# Reshaping a minibinder against 3-dehydroquinate dehydratase

An arginine stands at the edge of a largely nonpolar patch on bacterial 3-dehydroquinate dehydratase, a long, charged side chain beside a stretch of alanines and valines. An 83-residue minibinder is modelled against this patch. All structures and binding outcomes here are computed, and none has been measured.

Target sequence: MTNADTAGSAGTTGTQDGRRLRFALLNGLNMTNLGRRDQNIYGSIASLQALEDLVAEVGDAVGVDVTAFHSNHEGDLVDFLEANPHMDGYVINPGGLWAFGDPTRIALEETGRPFVEVHFANIFATGHLSTFTQSCDATVMGLRHHGYIGAVVALAASVRAPASN

Starting binder: STLEAYVKYDKKTRTAVVEFPSEEARKDPKLQFVAYAAQAALSFGASDALIKELRALAKKFGLTIEVKREGDITTLIVRKEDN

Modelled complex:
Amino acid sequence: MTNADTAGSAGTTGTQDGRRLRFALLNGLNMTNLGRRDQNIYGSIASLQALEDLVAEVGDAVGVDVTAFHSNHEGDLVDFLEANPHMDGYVINPGGLWAFGDPTRIALEETGRPFVEVHFANIFATGHLSTFTQSCDATVMGLRHHGYIGAVVALAASVRAPASN
Amino acid sequence: STLEAYVKYDKKTRTAVVEFPSEEARKDPKLQFVAYAAQAALSFGASDALIKELRALAKKFGLTIEVKREGDITTLIVRKEDN
Repeated sequence: MTNADTAGSAGTTGTQDGRRLRFALLNGLNMTNLGRRDQNIYGSIASLQALEDLVAEVGDAVGVDVTAFHSNHEGDLVDFLEANPHMDGYVINPGGLWAFGDPTRIALEETGRPFVEVHFANIFATGHLSTFTQSCDATVMGLRHHGYIGAVVALAASVRAPASN
Repeated sequence: STLEAYVKYDKKTRTAVVEFPSEEARKDPKLQFVAYAAQAALSFGASDALIKELRALAKKFGLTIEVKREGDITTLIVRKEDN
């Protein structure tokens, strides 16, 4: 219940103690084979579903409801973003869209909400420069599945923090 | 006994490193998970807002975080207390 006399801000909004945030977790193309890839690079996560479940569990710990979505069809990612315009933020691993996923990248920009780009590997070290990096609020790469966890925690902190002071 | 991991953020280099002072700490799955999650999150800086979220995460795994700030270095001490 919000007390109008004490709430220059509503009592259940804008904090991890009161209001839950809503994030979407997006995994793009070629992510369904997670768990069968080189574990020195990708770690020991057993499947894409296991990753999504872990990220949702972490979200819950920091007061975030995570809606996970993945598709090998870029149009599905665009449609998902258009159907879900009221998220507080987004976490995306573009997967195979890293170089050519402008429809998805632009759809993310058009939400007007912050997003964090994640990659399992340090893709820069192999000469891969993601187009998503130009639009995101931050990029995390090279920390395997931990990058998703760090992104959720940091995005929650960023969304809840007062403007840059 | 208390197991610890150290996550050290250096503002000048904008990097965070994880240190395990014992092999037992390195092998603990929860301590390892939270320490690497903290390393990833600290790539965005070591603000009080971010540390508050990290403490909430740590609490879910039965861990605590002590913060020490000295100059450009912020150290998160992630602890697993034996009960």

From the binder's helix 2, Phe33 and Phe44 rest on nonpolar target side chains, while Tyr36 and Ala40 meet target His146. Helix 3 adds Leu50, Leu54 and Leu57, and its Glu53 pairs with the target's arginine, Arg160. Each mutant is made from, and compared with, the best design so far, called the parent.

## 1. E53D

E53D is predicted to weaken binding greatly. In the parent, Glu53 lies against target Ala157 and forms a salt bridge with Arg160. Aspartate keeps the charge but is one methylene shorter, so reach may matter, although the mutant cannot be placed reliably enough to tell. The parent stays.

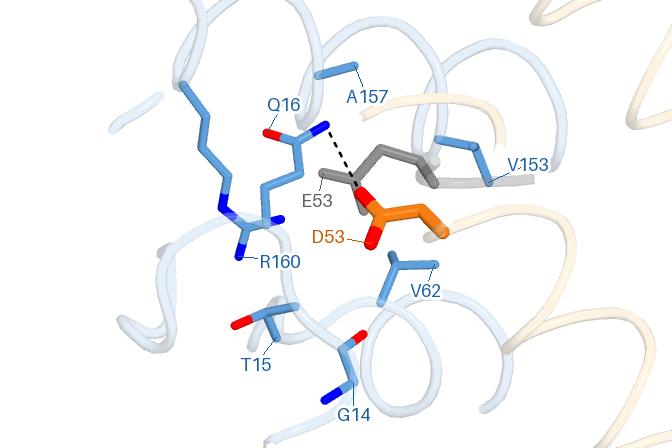
E53D near target Ala157 and Arg160, with the old side chain in gray, the new one in orange and target residues in blue. In every panel, a dashed line is a polar contact in that particular model; only those that persist from model to model count as bonds in the text.

## 2. A49V/E53D

With A49V/E53D, predicted binding is much weaker. Binder Ala49, in helix 3, only grazes target Ala157 and Ala161, and the mutant's placement is too uncertain to show what valine does there. The added bulk does not rescue E53D, and neither replacement is kept.

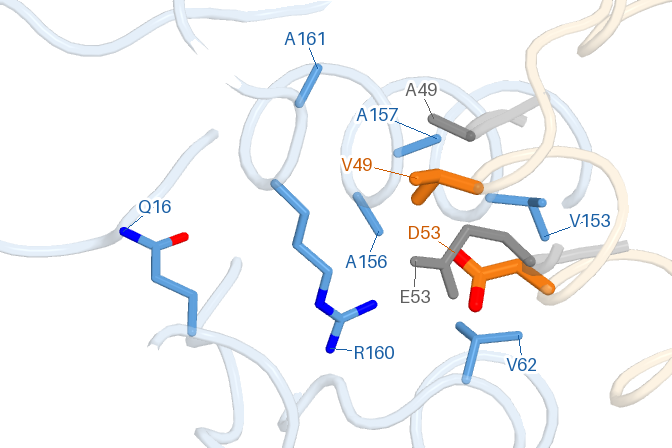
A49V/E53D beside target Ala157, Arg160 and Ala161.

## 3. F61Y

The modelled interface improves with F61Y. Binder Phe61, in helix 3, has no consistent target contact, whereas tyrosine forms a hydrogen bond with target Glu57. The added hydroxyl probably explains the gain, offering a donor to the carboxylate while preserving the ring. This mutant becomes the parent.

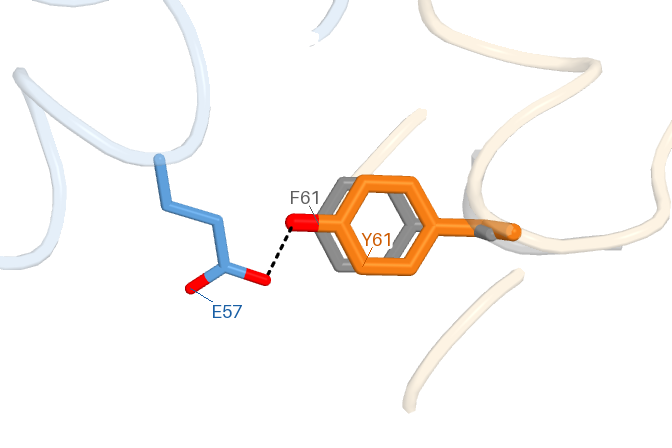
F61Y and target Glu57.

## 4. F33P/L50F

F33P/L50F is predicted to be severely damaging. In the parent, Phe33 covers target Leu54, Val58 and Ile149, and Leu50 sits against target Val153, Ala154 and Ala157. No dependable binding arrangement emerges for the mutant. Proline may distort helix 2 and phenylalanine may crowd helix 3, but their effects cannot be separated. Both are dropped.

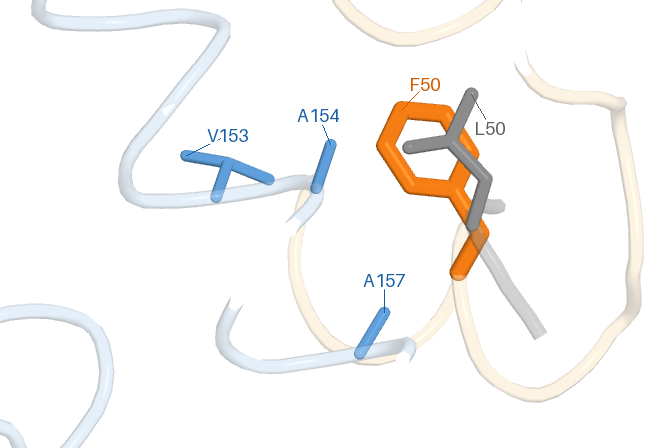
L50F with target Val153, Ala154 and Ala157.

## 5. A40I/K60E

The A40I/K60E mutant is predicted to bind far more weakly. The parent's Ala40 touches target His146, and its Lys60 lies along target Glu57 and Ala61. Isoleucine might be too bulky, or the new glutamate might repel Glu57, but without a trustworthy model of the complex either remains a guess. The parent is unchanged.

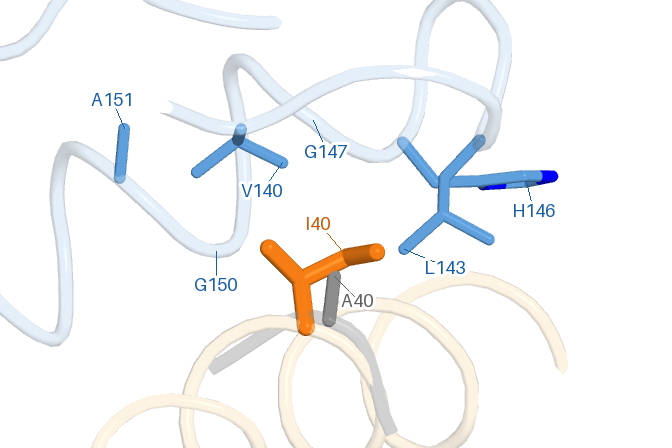
A40I among target Leu143, His146, Gly147 and Gly150.

## 6. K60H/L63N

K60H/L63N is predicted to strengthen binding. Binder His60 keeps the lysine's contacts with target Glu57 and Ala61 and adds a hydrogen bond to Glu57. Position 63, in the binder's strand 3, makes no lasting target contact as leucine or asparagine. Histidine is thus the likelier contributor, though it is not tested alone. Both replacements carry forward.

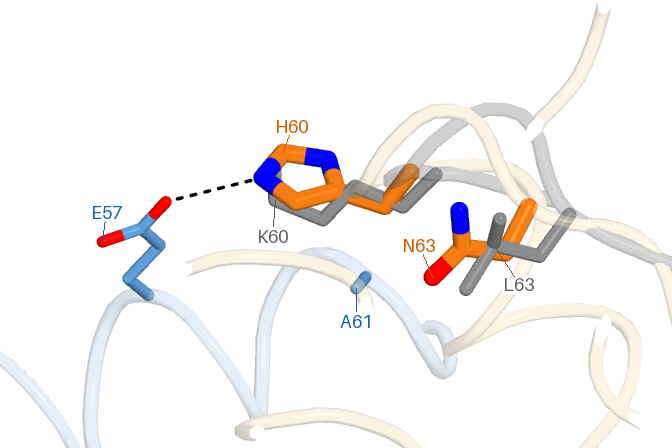
K60H/L63N with target Glu57 and Ala61.

## 7. F33L

F33L is predicted to be tolerated, with little change in binding. Leucine keeps the ring's contact with target Ile149 but no longer reaches Leu54 or Val58. Along helix 2, binder Ala41 trades target Val153 for Gly150, binder Ala40 leaves target His146, and binder Phe44 leaves target Ala151. The contacts do not explain why these losses cost so little. The parent retains Phe33.

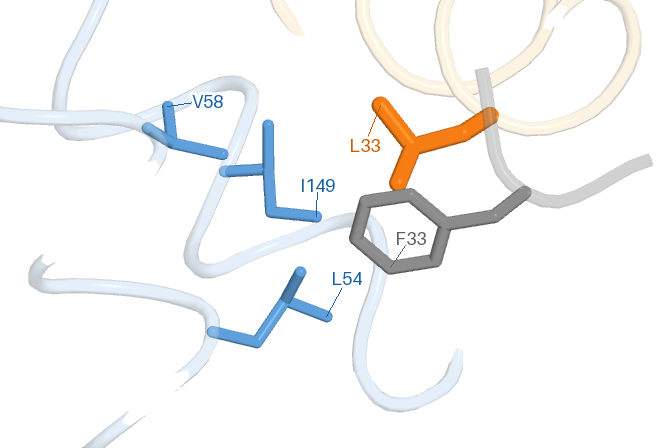
F33L facing target Leu54, Val58 and Ile149.

## 8. F44K/L50F

The modelled interface deteriorates sharply with F44K/L50F. The parent's Phe44 nestles among target Val116, Ala138, Val140, Ala151 and Ala154, whose side chains cannot compensate a buried charge. Lysine plausibly suits them poorly, but the mutant has no reliable placement, and phenylalanine in place of binder Leu50 may share the blame. Neither is adopted.

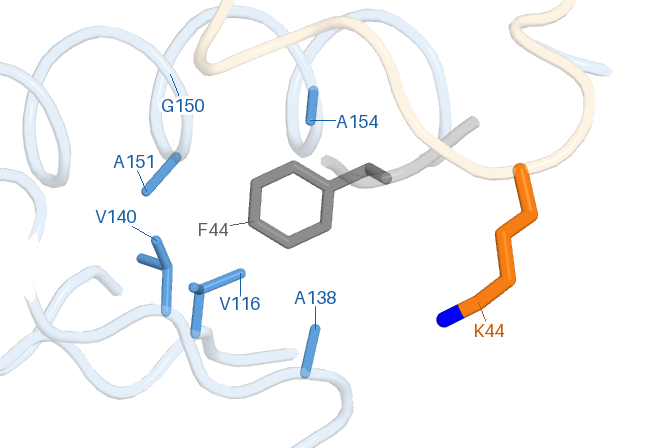
F44K laid onto the parent's pose, among target Val116, Ala138, Val140, Ala151 and Ala154.

## 9. A37G/L50I

The A37G/L50I mutant is predicted to bind more tightly. In helix 2, Ala37 rests on target Ile149, whereas glycine only skims His146, Ile149 and Gly150. Binder Ile50 keeps target Ala154 and Ala157 but gives up Val153. The helices may settle more comfortably, yet these sparser contacts do not explain the gain, and neither replacement can take the credit alone. Both enter the parent.

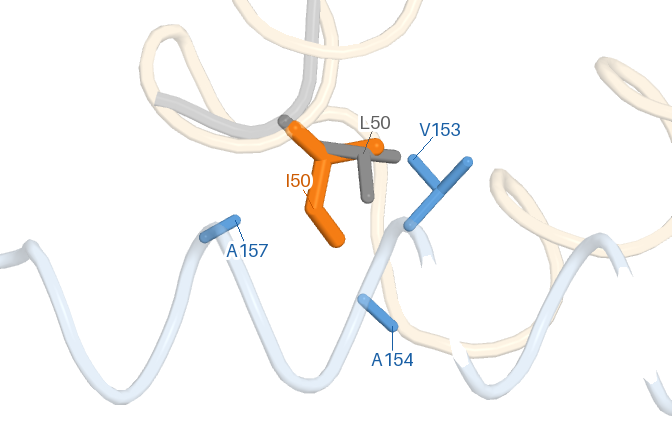
L50I beside target Val153, Ala154 and Ala157.

## 10. Y36N

Y36N leaves predicted binding about the same. Tyrosine and asparagine both lean on target His146 from helix 2, which suggests that this contact does not need an aromatic ring. Tyr36 stays in the parent.

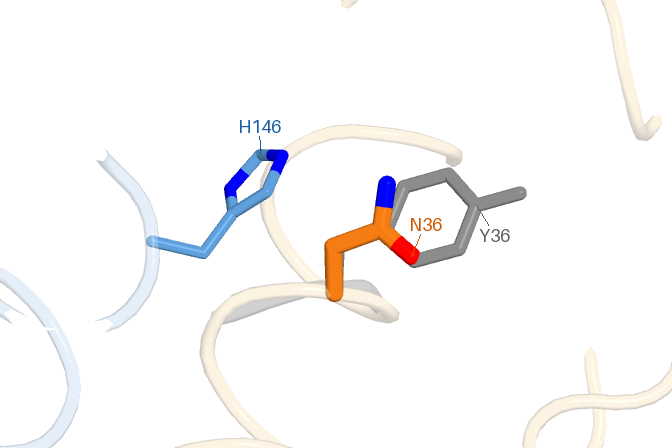
Y36N next to target His146.

## 11. G37I/I50M

Predicted binding is far weaker for G37I/I50M. Binder Ile37 presses against target His146 and Ile149, which glycine hardly reaches, while binder Met50 keeps target Ala154 but loses Ala157. A branched side chain at 37 may hold helix 2 away from the surface, or flexible methionine may fit less well than isoleucine. The pair is discarded, a reminder that a new contact does not guarantee a gain.

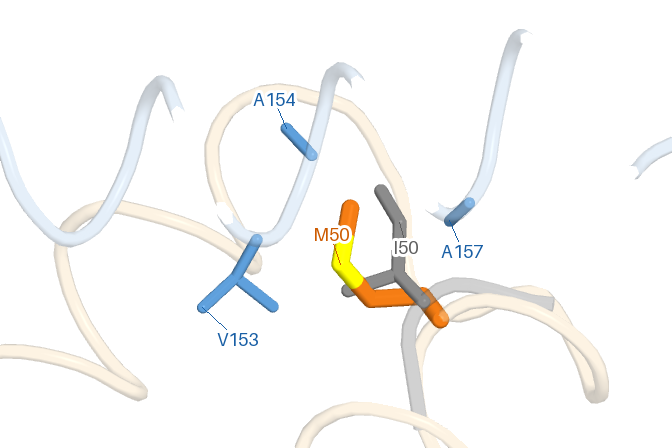
I50M with target Val153, Ala154 and Ala157.

## 12. S43L/T64S

S43L/T64S is predicted to be roughly neutral. In helix 2, Ser43 brushes target Val140, and leucine merely brushes Leu143 instead. Binder position 64, in strand 3, has no persistent target contact in either form. Both positions appear peripheral, and the parent stands.

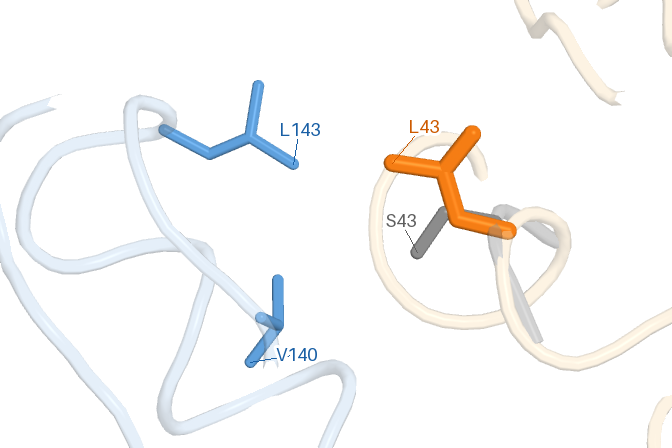
S43L near target Val140 and Leu143.

## 13. A49E

With A49E, predicted binding is essentially unchanged. Binder Ala49 makes only glancing contact with target Ala157, while the longer glutamate reaches Ala161. An alanine offers no partner for the charge, which may be why the contact adds little. The replacement is not carried forward.

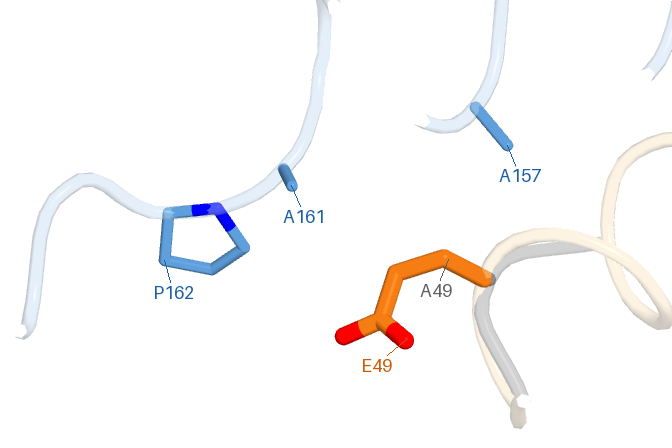
A49E alongside target Ala157, Ala161 and Pro162.

## 14. F33S

F33S is predicted to weaken binding. Serine loses target Leu54 and Val58 and scarcely reaches Ile149. As with F33L, binder Ala41 gains target Gly150, while binder Ala40 and Phe44 lose target His146 and Ala151, respectively. Here, binder Tyr61 also loses its hydrogen bond to target Glu57. Since leucine is tolerated, position 33 seems to need nonpolar bulk more than a ring. Phe33 remains.

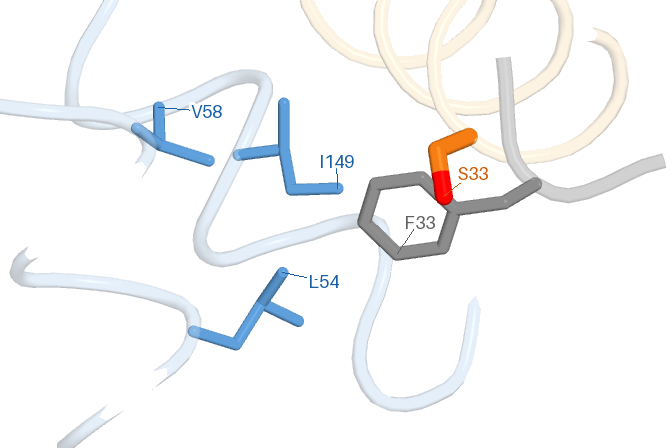
F33S opposite target Leu54, Val58 and Ile149.

## 15. E53K

E53K is predicted to be highly damaging. The salt bridge to target Arg160 gives way to two positive charges close together. Lysine does touch target Val62, Ala156 and Ala157, and forms a hydrogen bond with the Val62 backbone, but binder Ile50 loses its contact with target Ala157. The charge reversal probably outweighs the new contacts, and the parent keeps Glu53.

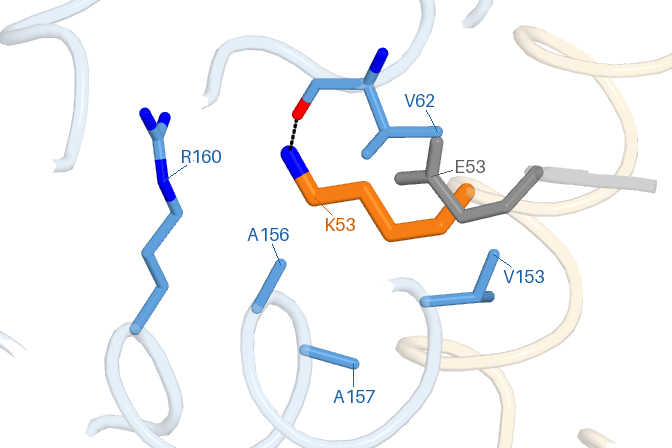
E53K among target Val62, Ala156, Ala157 and Arg160.

## 16. E53D

On the current parent, E53D makes predicted binding weaker, though less drastically than on the starting design. Aspartate preserves the salt bridge with target Arg160, touches Val62 and forms a hydrogen bond with the Ala157 backbone. It lacks glutamate's packing against Ala157 and Arg160, suggesting that length matters as well as charge. The parent is retained.

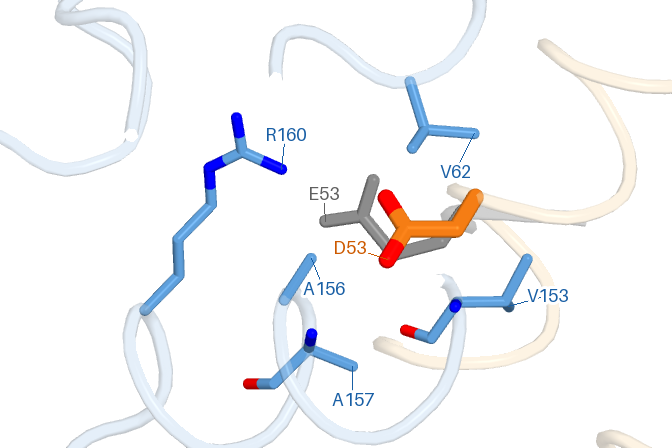
E53D with target Val62, Ala157 and Arg160.

## The resulting design

The best design overall is mutant 9, which carries A37G/L50I/K60H/F61Y/L63N. It is predicted to bind much more tightly than the starting binder, and its interface is modelled with confidence.

Final binder: STLEAYVKYDKKTRTAVVEFPSEEARKDPKLQFVAYGAQAALSFGASDAIIKELRALAKHYGNTIEVKREGDITTLIVRKEDN

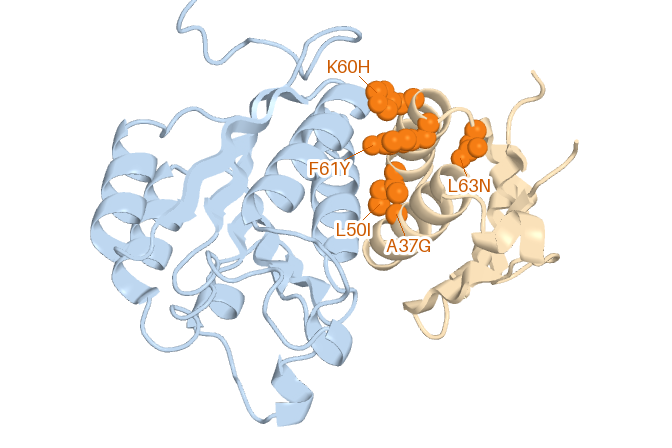
The whole final complex, with the target in pale blue, the binder in pale orange and side chains that differ from the start as orange spheres.

## What this target wants from a binder

The predictions favor a nonpolar face on two helices, flanked by polar partners for the target's charges. On helix 2, Phe44 fills the valine and alanine patch around target Val140, and position 33 needs a sizeable hydrophobic side chain such as phenylalanine or leucine. On helix 3, aliphatic Ile50, Leu54 and Leu57 cover target Ala154, Ala157, Val153 and Val58. At the edges, the models prefer glutamate at binder position 53 for target Arg160, and hydrogen-bond donors for target Glu57: Tyr61 and, probably, His60. Binder positions 36, 43, 49 and 64 accept the replacements tried.

The same predictions argue against shortening binder Glu53, reversing its charge, or putting a small polar residue at 33. Proline at 33, bulk at 37 or 40, lysine at 44, phenylalanine or methionine at 50, and glutamate at 60 also look risky, although each is seen only alongside a second replacement.